The target is the sulfate transporter/anti-sigma-factor antagonist (STAS) protein from Rhodospirillales.

Target sequence: MARAPTVVIGFTGAATIRQADDIARQLKQALESSDRIEVDCSGLTEVDVAFIQLILAACKSAEAAGKVLSLSAPAGGALLEILTICGAQDGSRAQFWLEGRTA

Starting binder: SFKSLMELLEELEFEYDWDKKIVKLRISEKIKKKLEETGEFEIIESEKGFVKVKLKSAKSLVKLHKKIYELYKEENS

This is the structural model for those sequences.
């Protein structure tokens, strides 16, 4: 029996409200195509709260569908800066952002 | 009340329908009433403790979250 493939979505450059529709399209496609989604944020240089909101929405959609969505690596750089401002270390999903993999 | 934006974002969104662009939000009745009074968003279903909002785009989802955060902050100021 073949293992279900993991879909990897890479985000590079800017992930802000200006890219929200493009980010949403990519997340939707990944959620439709696999039960296992990894989000690679290592190429991000500019992030605002829009990216965080869309990733959280995707996490909740994955959970509702019995799917797994995770970051490929712990948040760093511009993503970590925004998460710190938003208080991610105090949130219920701190491990998702700061440790990356869900299991 | 929420201590941070992250706490709100984690609790607010219950489920988003990516095809229909309908978001189900867990919000208090007081905030729901204030949101309805703005007239800015198309509320298509309203029940105890949550609403469903029809959105035009992913940008609208971001704007909705920002507005709700502002309303919660006003309540706690």
């Amino acid at each position: 029996m073949a293992r279900a493939p993991t879909v990897v979505i890479g985000f590079t450059g800017a992930a802000t409200i200006r890219q929200a529709d493009d980010i949403a399209r990519q997340l939707k496609q990944a959620l439709e195509s696999s039960d296992r989604i990894e989000v690679d944020c290592s190429g991000l240089t500019e992030v605002d709260v829009a990216f965080i909101q869309l990733i959280l929405a995707a996490c909740k959609s994955a959970e509702a569908a019995g799917k797994v969505l995770s970051l490929s690596a712990p948040a760093g750089g511009a993503l970590l800066e925004i998460l710190t401002i938003c208080g991610a270390q105090d949130g219920s999903r701190a491990q998702f952002w700061l440790e990356g993999r869900t299991a | 009340s929420f201590k941070s934006l992250m706490e709100l974002l984690e609790e607010l969104e219950f489920e988003y329908d990516w095809d229909k662009k309908i978001v189900k939000l867990r919000i208090s009745e007081k905030i729901k009433k204030k949101l309805e009074e703005t007239g800015e968003f198309e509320i298509i279903e309203s029940e105890k403790g949550f609403v469903k909002v029809k959105l035009k785009s992913a940008k609208s989802l971001v704007k909705l979250h920002k507005k709700i955060y502002e309303l919660y902050k006003e309540e706690n100021s």

All structures and binding effects described here are computed, and none has been measured.

## Step 1: E10N, E13N and Y16L

If E10N, E13N and Y16L were made, binding would probably be severely compromised relative to the parent, the best design so far. Binder E10, in helix 1, rests against target G91 and hydrogen-bonds to S92, whereas the shorter, neutral asparagine only grazes S92. Positions 13 and 16 have little contact before or after, so E10N is the likeliest cause, though it is not isolated. The parent stays.

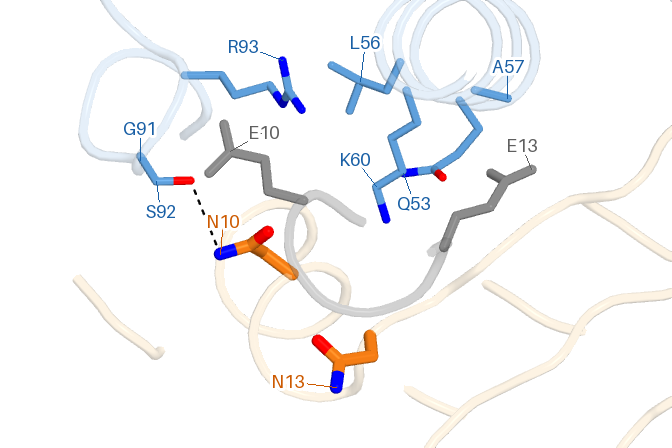
E10N and E13N near target K60, G91 and S92, with old side chains gray, new ones orange and target residues blue. Throughout, dashed lines are the polar contacts of just the one model drawn; the description keeps to bonds found in a majority of the models.

## Step 2: L5R

With L5R installed, the binder is predicted to be about equivalent to the parent. Arginine's long aliphatic stem preserves this helix 1 position's contact with target V49, and the residue adds a hydrogen bond to target Q53. The extra bond brings no clear benefit, and the mutation is not kept.

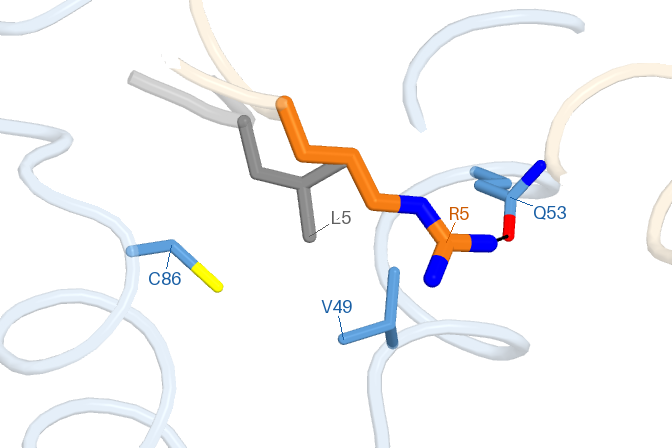
L5R beside target V49, Q53 and C86.

## Step 3: M6Q, W18I and V62S

The M6Q, W18I, V62S variant versus the parent: the variant is expected to bind far more weakly. In the parent, binder M6 lies against target I52 and C86 to A88, the loop residue W18 covers target A24, L27, K28, L31, A57 and A58, and V62 in helix 3 meets target I17, A50 and Q53. The variant cannot be placed reliably, plausibly because each mutation removes nonpolar surface from the interface.

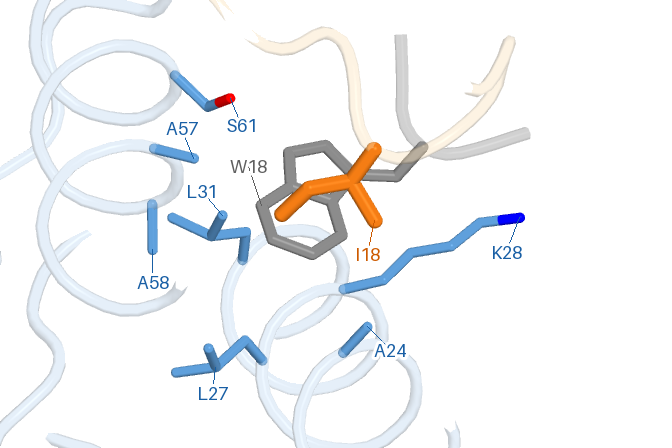
W18I among target A24, L27, K28, L31 and S61.

## Step 4: L12F and E15P

L12F with E15P, at the edge of the binding region, strongly disfavors predicted binding. Either residue at binder position 12 only brushes target K60, and E15P loses a faint touch on target A64. These contacts do not explain the drop. Proline lacks a backbone NH and may disturb the binder's first strand.

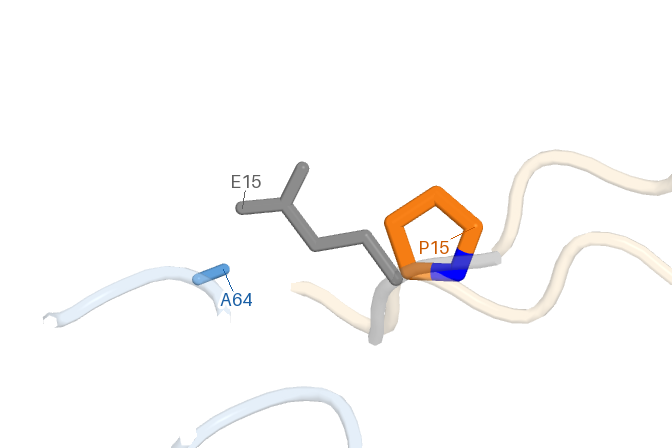
E15P near target A64.

## Step 5: L9E and A58K

L9E and A58K: a far worse binder in prediction. Binder L9, in helix 1, leans on target Q53 and L56, while binder A58, in helix 3, sits against target A20 with its backbone hydrogen-bonded to D21. No dependable binding mode emerges for the variant. Both mutations put a charge where a nonpolar group fitted, and either could be responsible.

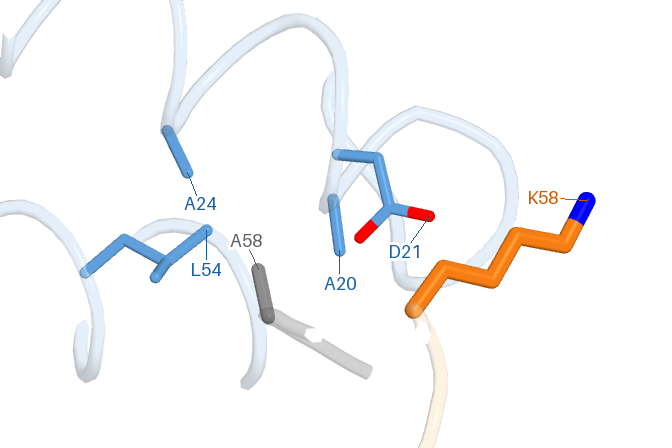
A58K near target A20 and D21, with the variant laid onto the earlier design's pose.

## Step 6: W18Q

If W18Q were made, binding would probably be greatly weakened. Tryptophan spreads over the target patch around L27, L31 and A57 and hydrogen-bonds to S61. Glutamine contacts target R25 instead, and the binder shifts, giving up its contact with target V49 and its backbone bond to D21. This single mutation suggests that the broad indole ring anchors the pose.

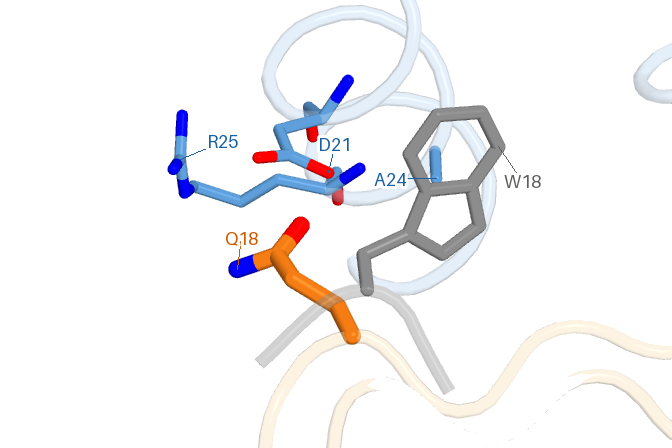
W18Q near target D21, A24 and R25, with the old binder laid onto the new pose.

## Step 7: L5A and E10K

With L5A and E10K installed, the binder is expected to prove far inferior. Alanine no longer reaches target V49, lysine loses the hydrogen bonds to target S92, and binder M6 parts from target A88. Lysine cannot accept hydrogen bonds as glutamate does, but both mutations may loosen helix 1.

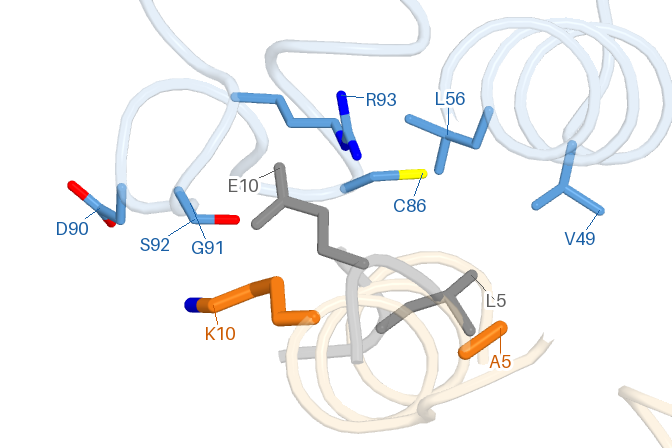
E10K and L5A near target V49, G91 and S92.

## Step 8: L61I and V62P

The L61I, V62P variant versus the parent: they are predicted to bind about the same. In helix 3, isoleucine firms up a faint contact with target L54, while proline keeps target I17 and A50 but loses Q53. Compact nonpolar residues seem tolerated here, although a gain could be masking a loss. Neither mutation is kept.

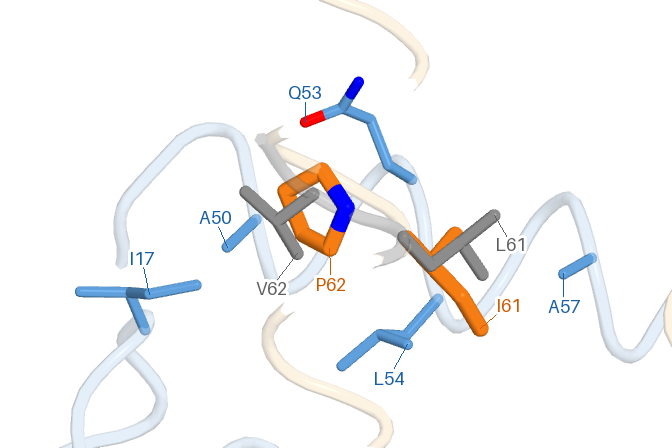
V62P and L61I beside target I17, A50, Q53 and L54.

## Step 9: L5V, E11A and E13A

L5V, E11A and E13A, in and around the binding region, disfavor predicted binding. Valine trades target V49 for C86, and A13 trades a light touch on target K60 for contact with L56. Binder position 11 stays clear of the target. Losing V49 or removing two negative charges might matter, but the contacts do not settle it.

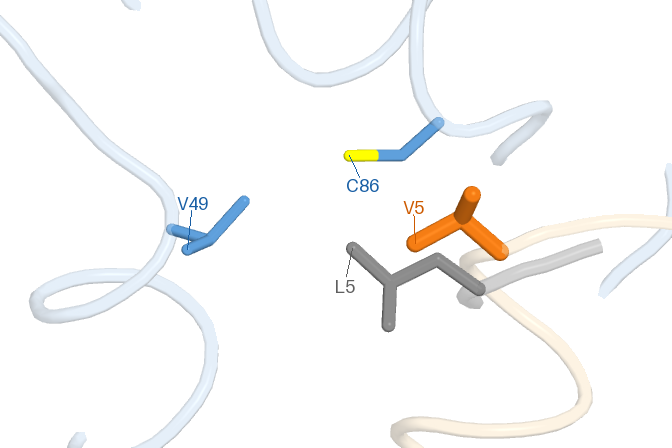
L5V near target V49 and C86.

## Step 10: L25M

L25M: essentially no change in predicted binding. This position in the binder's second strand has no lasting contact with the target as either residue, so a conservative swap has little to act on. The parent stays.

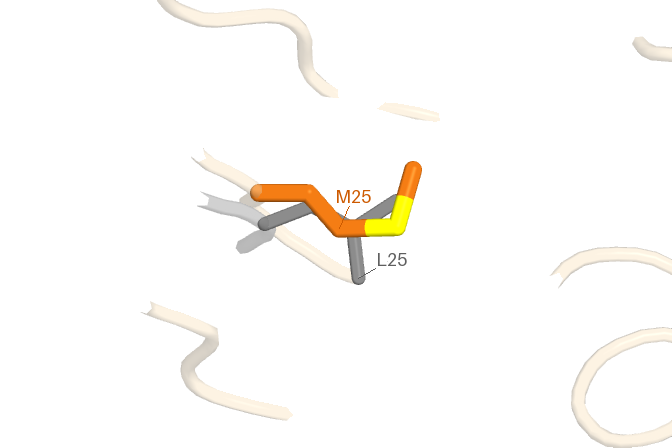
L25M, with no target residue close enough to be drawn.

## Step 11: E10R, E13I and L61A

If E10R, E13I and L61A were made, binding would probably suffer badly. Arginine still lies against target G91 but lacks the bonds to S92, and alanine gives up light contacts with target L54 and A57. Isoleucine's closer contact with target K60 does not compensate. Again, a large drop accompanies the loss of binder E10, though other mutations come with it.

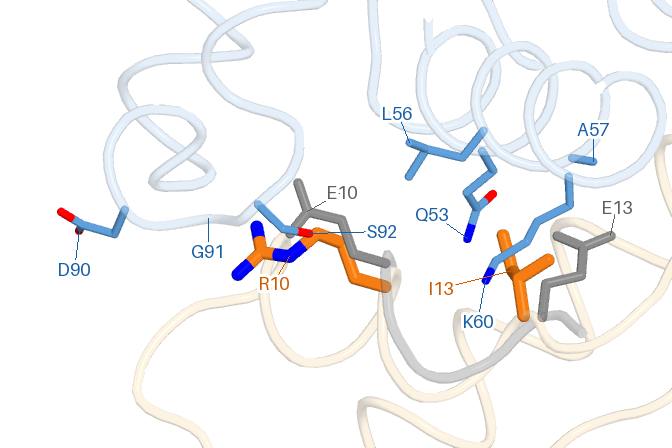
E10R and E13I near target K60, G91 and S92.

## Step 12: L5G and V62D

With L5G and V62D installed, the binder is predicted to be inferior, though with some doubt. Glycine abandons target V49 and generally destabilizes helices. Aspartate loses target A50 but keeps I17 and hydrogen-bonds to Q53, which may partly offset the cost of a charge beside a nonpolar surface.

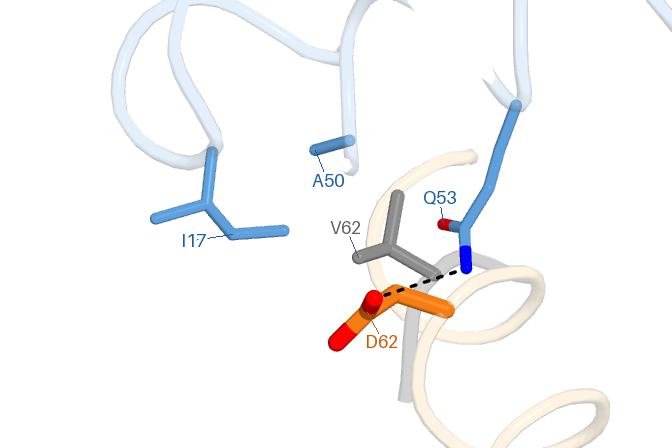
V62D beside target I17, A50 and Q53.

## Step 13: L12F, A58R and V62A

The L12F, A58R, V62A variant versus the parent: the variant is expected to bind much more weakly. Its position on the target is too uncertain to read contacts from. Arginine may crowd target A20, and alanine offers target I17 and A50 less surface than valine. L12F also appeared in step 4's large drop, so it cannot be excused.

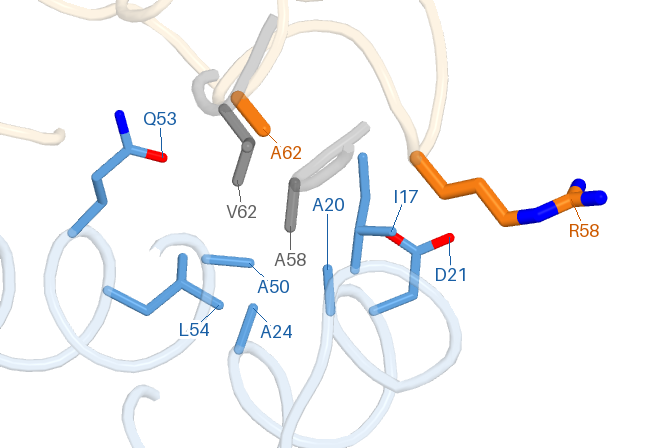
A58R and V62A near target I17, A20, D21 and A50, with the variant laid onto the earlier design's pose.

## Step 14: A58D and L61A

A58D and L61A within the binding region strongly disfavor predicted binding. Neither new residue holds on to the target, and binder V62 loses target Q53. Aspartate could be repelled by target D21, but variants with lysine or arginine here also fared badly, so limited room is the more general inference.

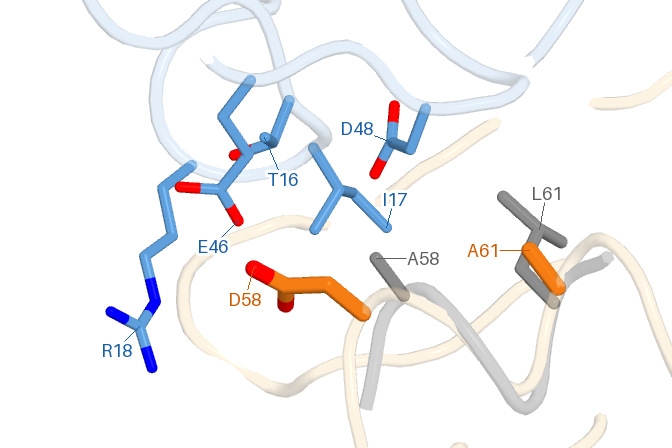
A58D and L61A near target T16, I17, R18, E46 and D48, with the old binder laid onto the new pose.

## Step 15: E11D

E11D: a better binder in prediction. Binder E11, in helix 1, makes no persistent contact, whereas the shorter aspartate hydrogen-bonds to target S92. Its neighbor E10 gains a bond to target W97 and the backbone of L61 gains one to target Q53, while contacts with target V49 and G91 fade. The same charge on a shorter arm appears to suit the target's S92 loop. This variant becomes the parent.

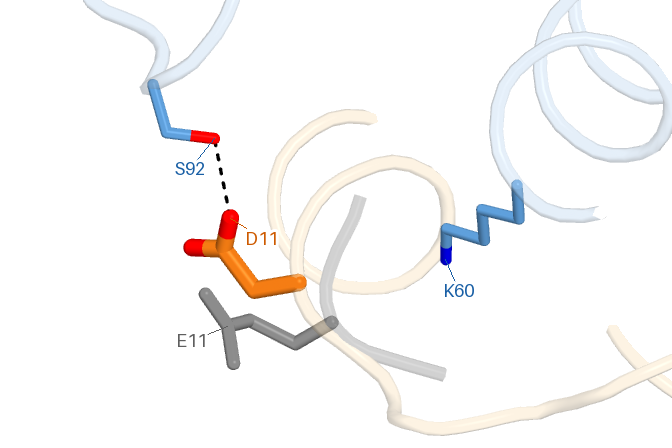
E11D near target K60 and S92.

## Step 16: E10S, W18Y and V62I

If E10S, W18Y and V62I were made, binding would probably be heavily compromised. The binder adopts a different pose. Serine bonds to target K60 in place of S92 and W97, tyrosine leaves the tryptophan's patch for target R18 and D21, and isoleucine moves to target V49, I82 and I85. Even an aromatic replacement does not hold the W18 site in this combination.

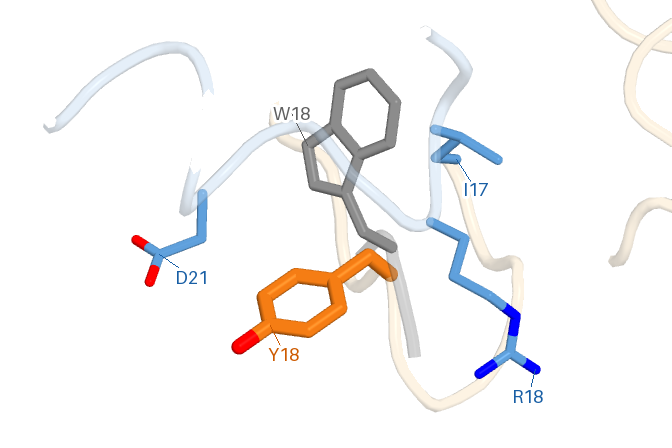
W18Y near target I17, R18 and D21, with the old binder laid onto the new pose.

## Step 17: L5R, F14L and L61F

With L5R, F14L and L61F installed, the binder is predicted to prove superior. Phenylalanine at 61 reaches target L54 and A57, arginine settles against target C86, and binder M6 regains its backbone bond to C86. The loop residue at 14 loses target A57 and K60, and E10 loses W97. Since L5R was neutral in the starting design, the larger ring at 61 is a plausible contributor, but none is isolated here. All three enter the new parent.

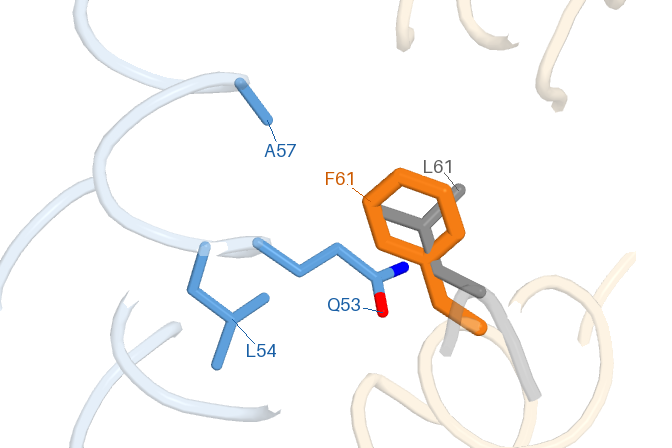
L61F beside target Q53, L54 and A57.

## Step 18: E10Q

The E10Q variant versus the parent: the variant is expected to bind more weakly. Binder E10 hydrogen-bonds to target S92 and to the backbone of S92 and R93. Glutamine loses those bonds and merely rests against target L56 and R93. Because the two side chains are nearly the same size, the carboxylate itself seems to matter, consistent with every earlier replacement here.

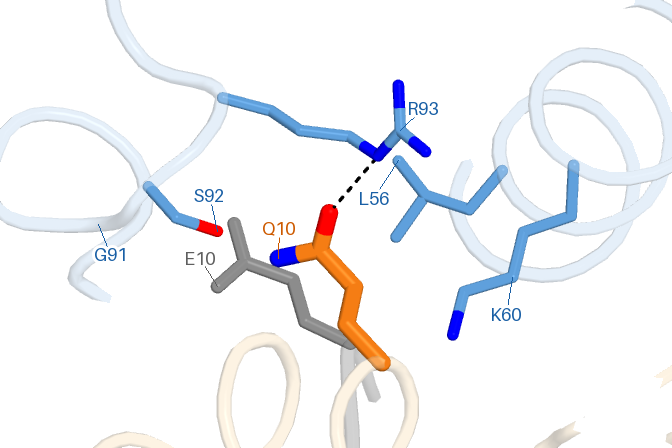
E10Q near target L56, G91, S92 and R93.

## Step 19: H65L and K66D

H65L and K66D within the binding region favor predicted binding. In helix 3, leucine keeps histidine's contact with target Q53, and aspartate brushes target V49 and Q53 where lysine had no regular contact. Elsewhere, binder R5 gains target V49, L14 gains A57 and V62 gains L54, while a few helix 1 contacts lapse. The binder may seat better overall, but the two mutations cannot be separated. Both are kept.

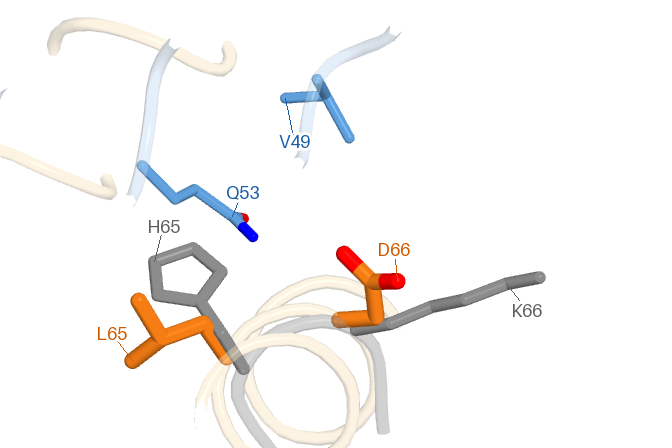
H65L and K66D near target V49 and Q53.

## The final design

The best design carries L5R, E11D, F14L, L61F, H65L and K66D. It is predicted to bind far better than the starting binder, with a confidently modelled interface.

Final binder: SFKSRMELLEDLELEYDWDKKIVKLRISEKIKKKLEETGEFEIIESEKGFVKVKLKSAKSFVKLLDKIYELYKEENS

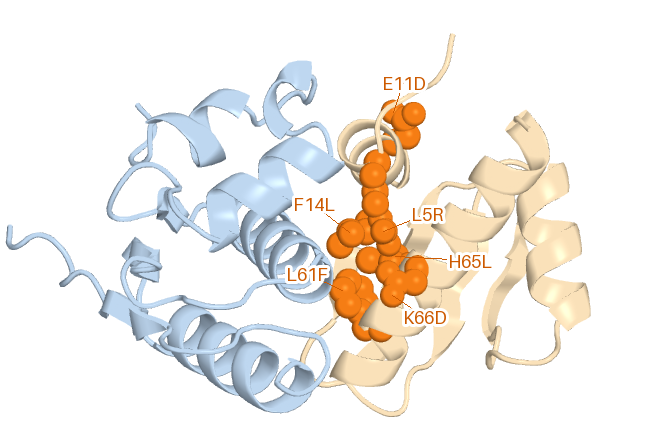
The whole final complex, with the target pale blue, the binder pale orange and side chains that differ from the start as orange spheres.

## What this target wants

The predictions most clearly favor tryptophan at binder position 18, covering the target patch around L27, L31 and A57, and glutamate at 10, accepting hydrogen bonds from the target's S92 and R93 loop. Replacing either one alone weakens predicted binding. Aspartate is favored over glutamate at 11, although its own bond to S92 is not evident in the final complex.

The remaining preferences rest mostly on combined mutations. In helix 1, the predictions favor a long side chain at 5 for target V49 and C86, with nonpolar M6 and L9 against target A88 and L56. In helix 3, they favor a small residue at 58 beside target A20, a large hydrophobe at 61 against L54 and A57, and a compact nonpolar residue at 62 against I17 and A50. Leucine at 65 and aspartate at 66 are favored as a pair near target Q53.

The changes to avoid, by these predictions, are replacing W18 or E10, shrinking 5 or 61, putting bulky or charged residues at 58, making 6, 9 or 62 polar, and possibly placing proline in the first strand.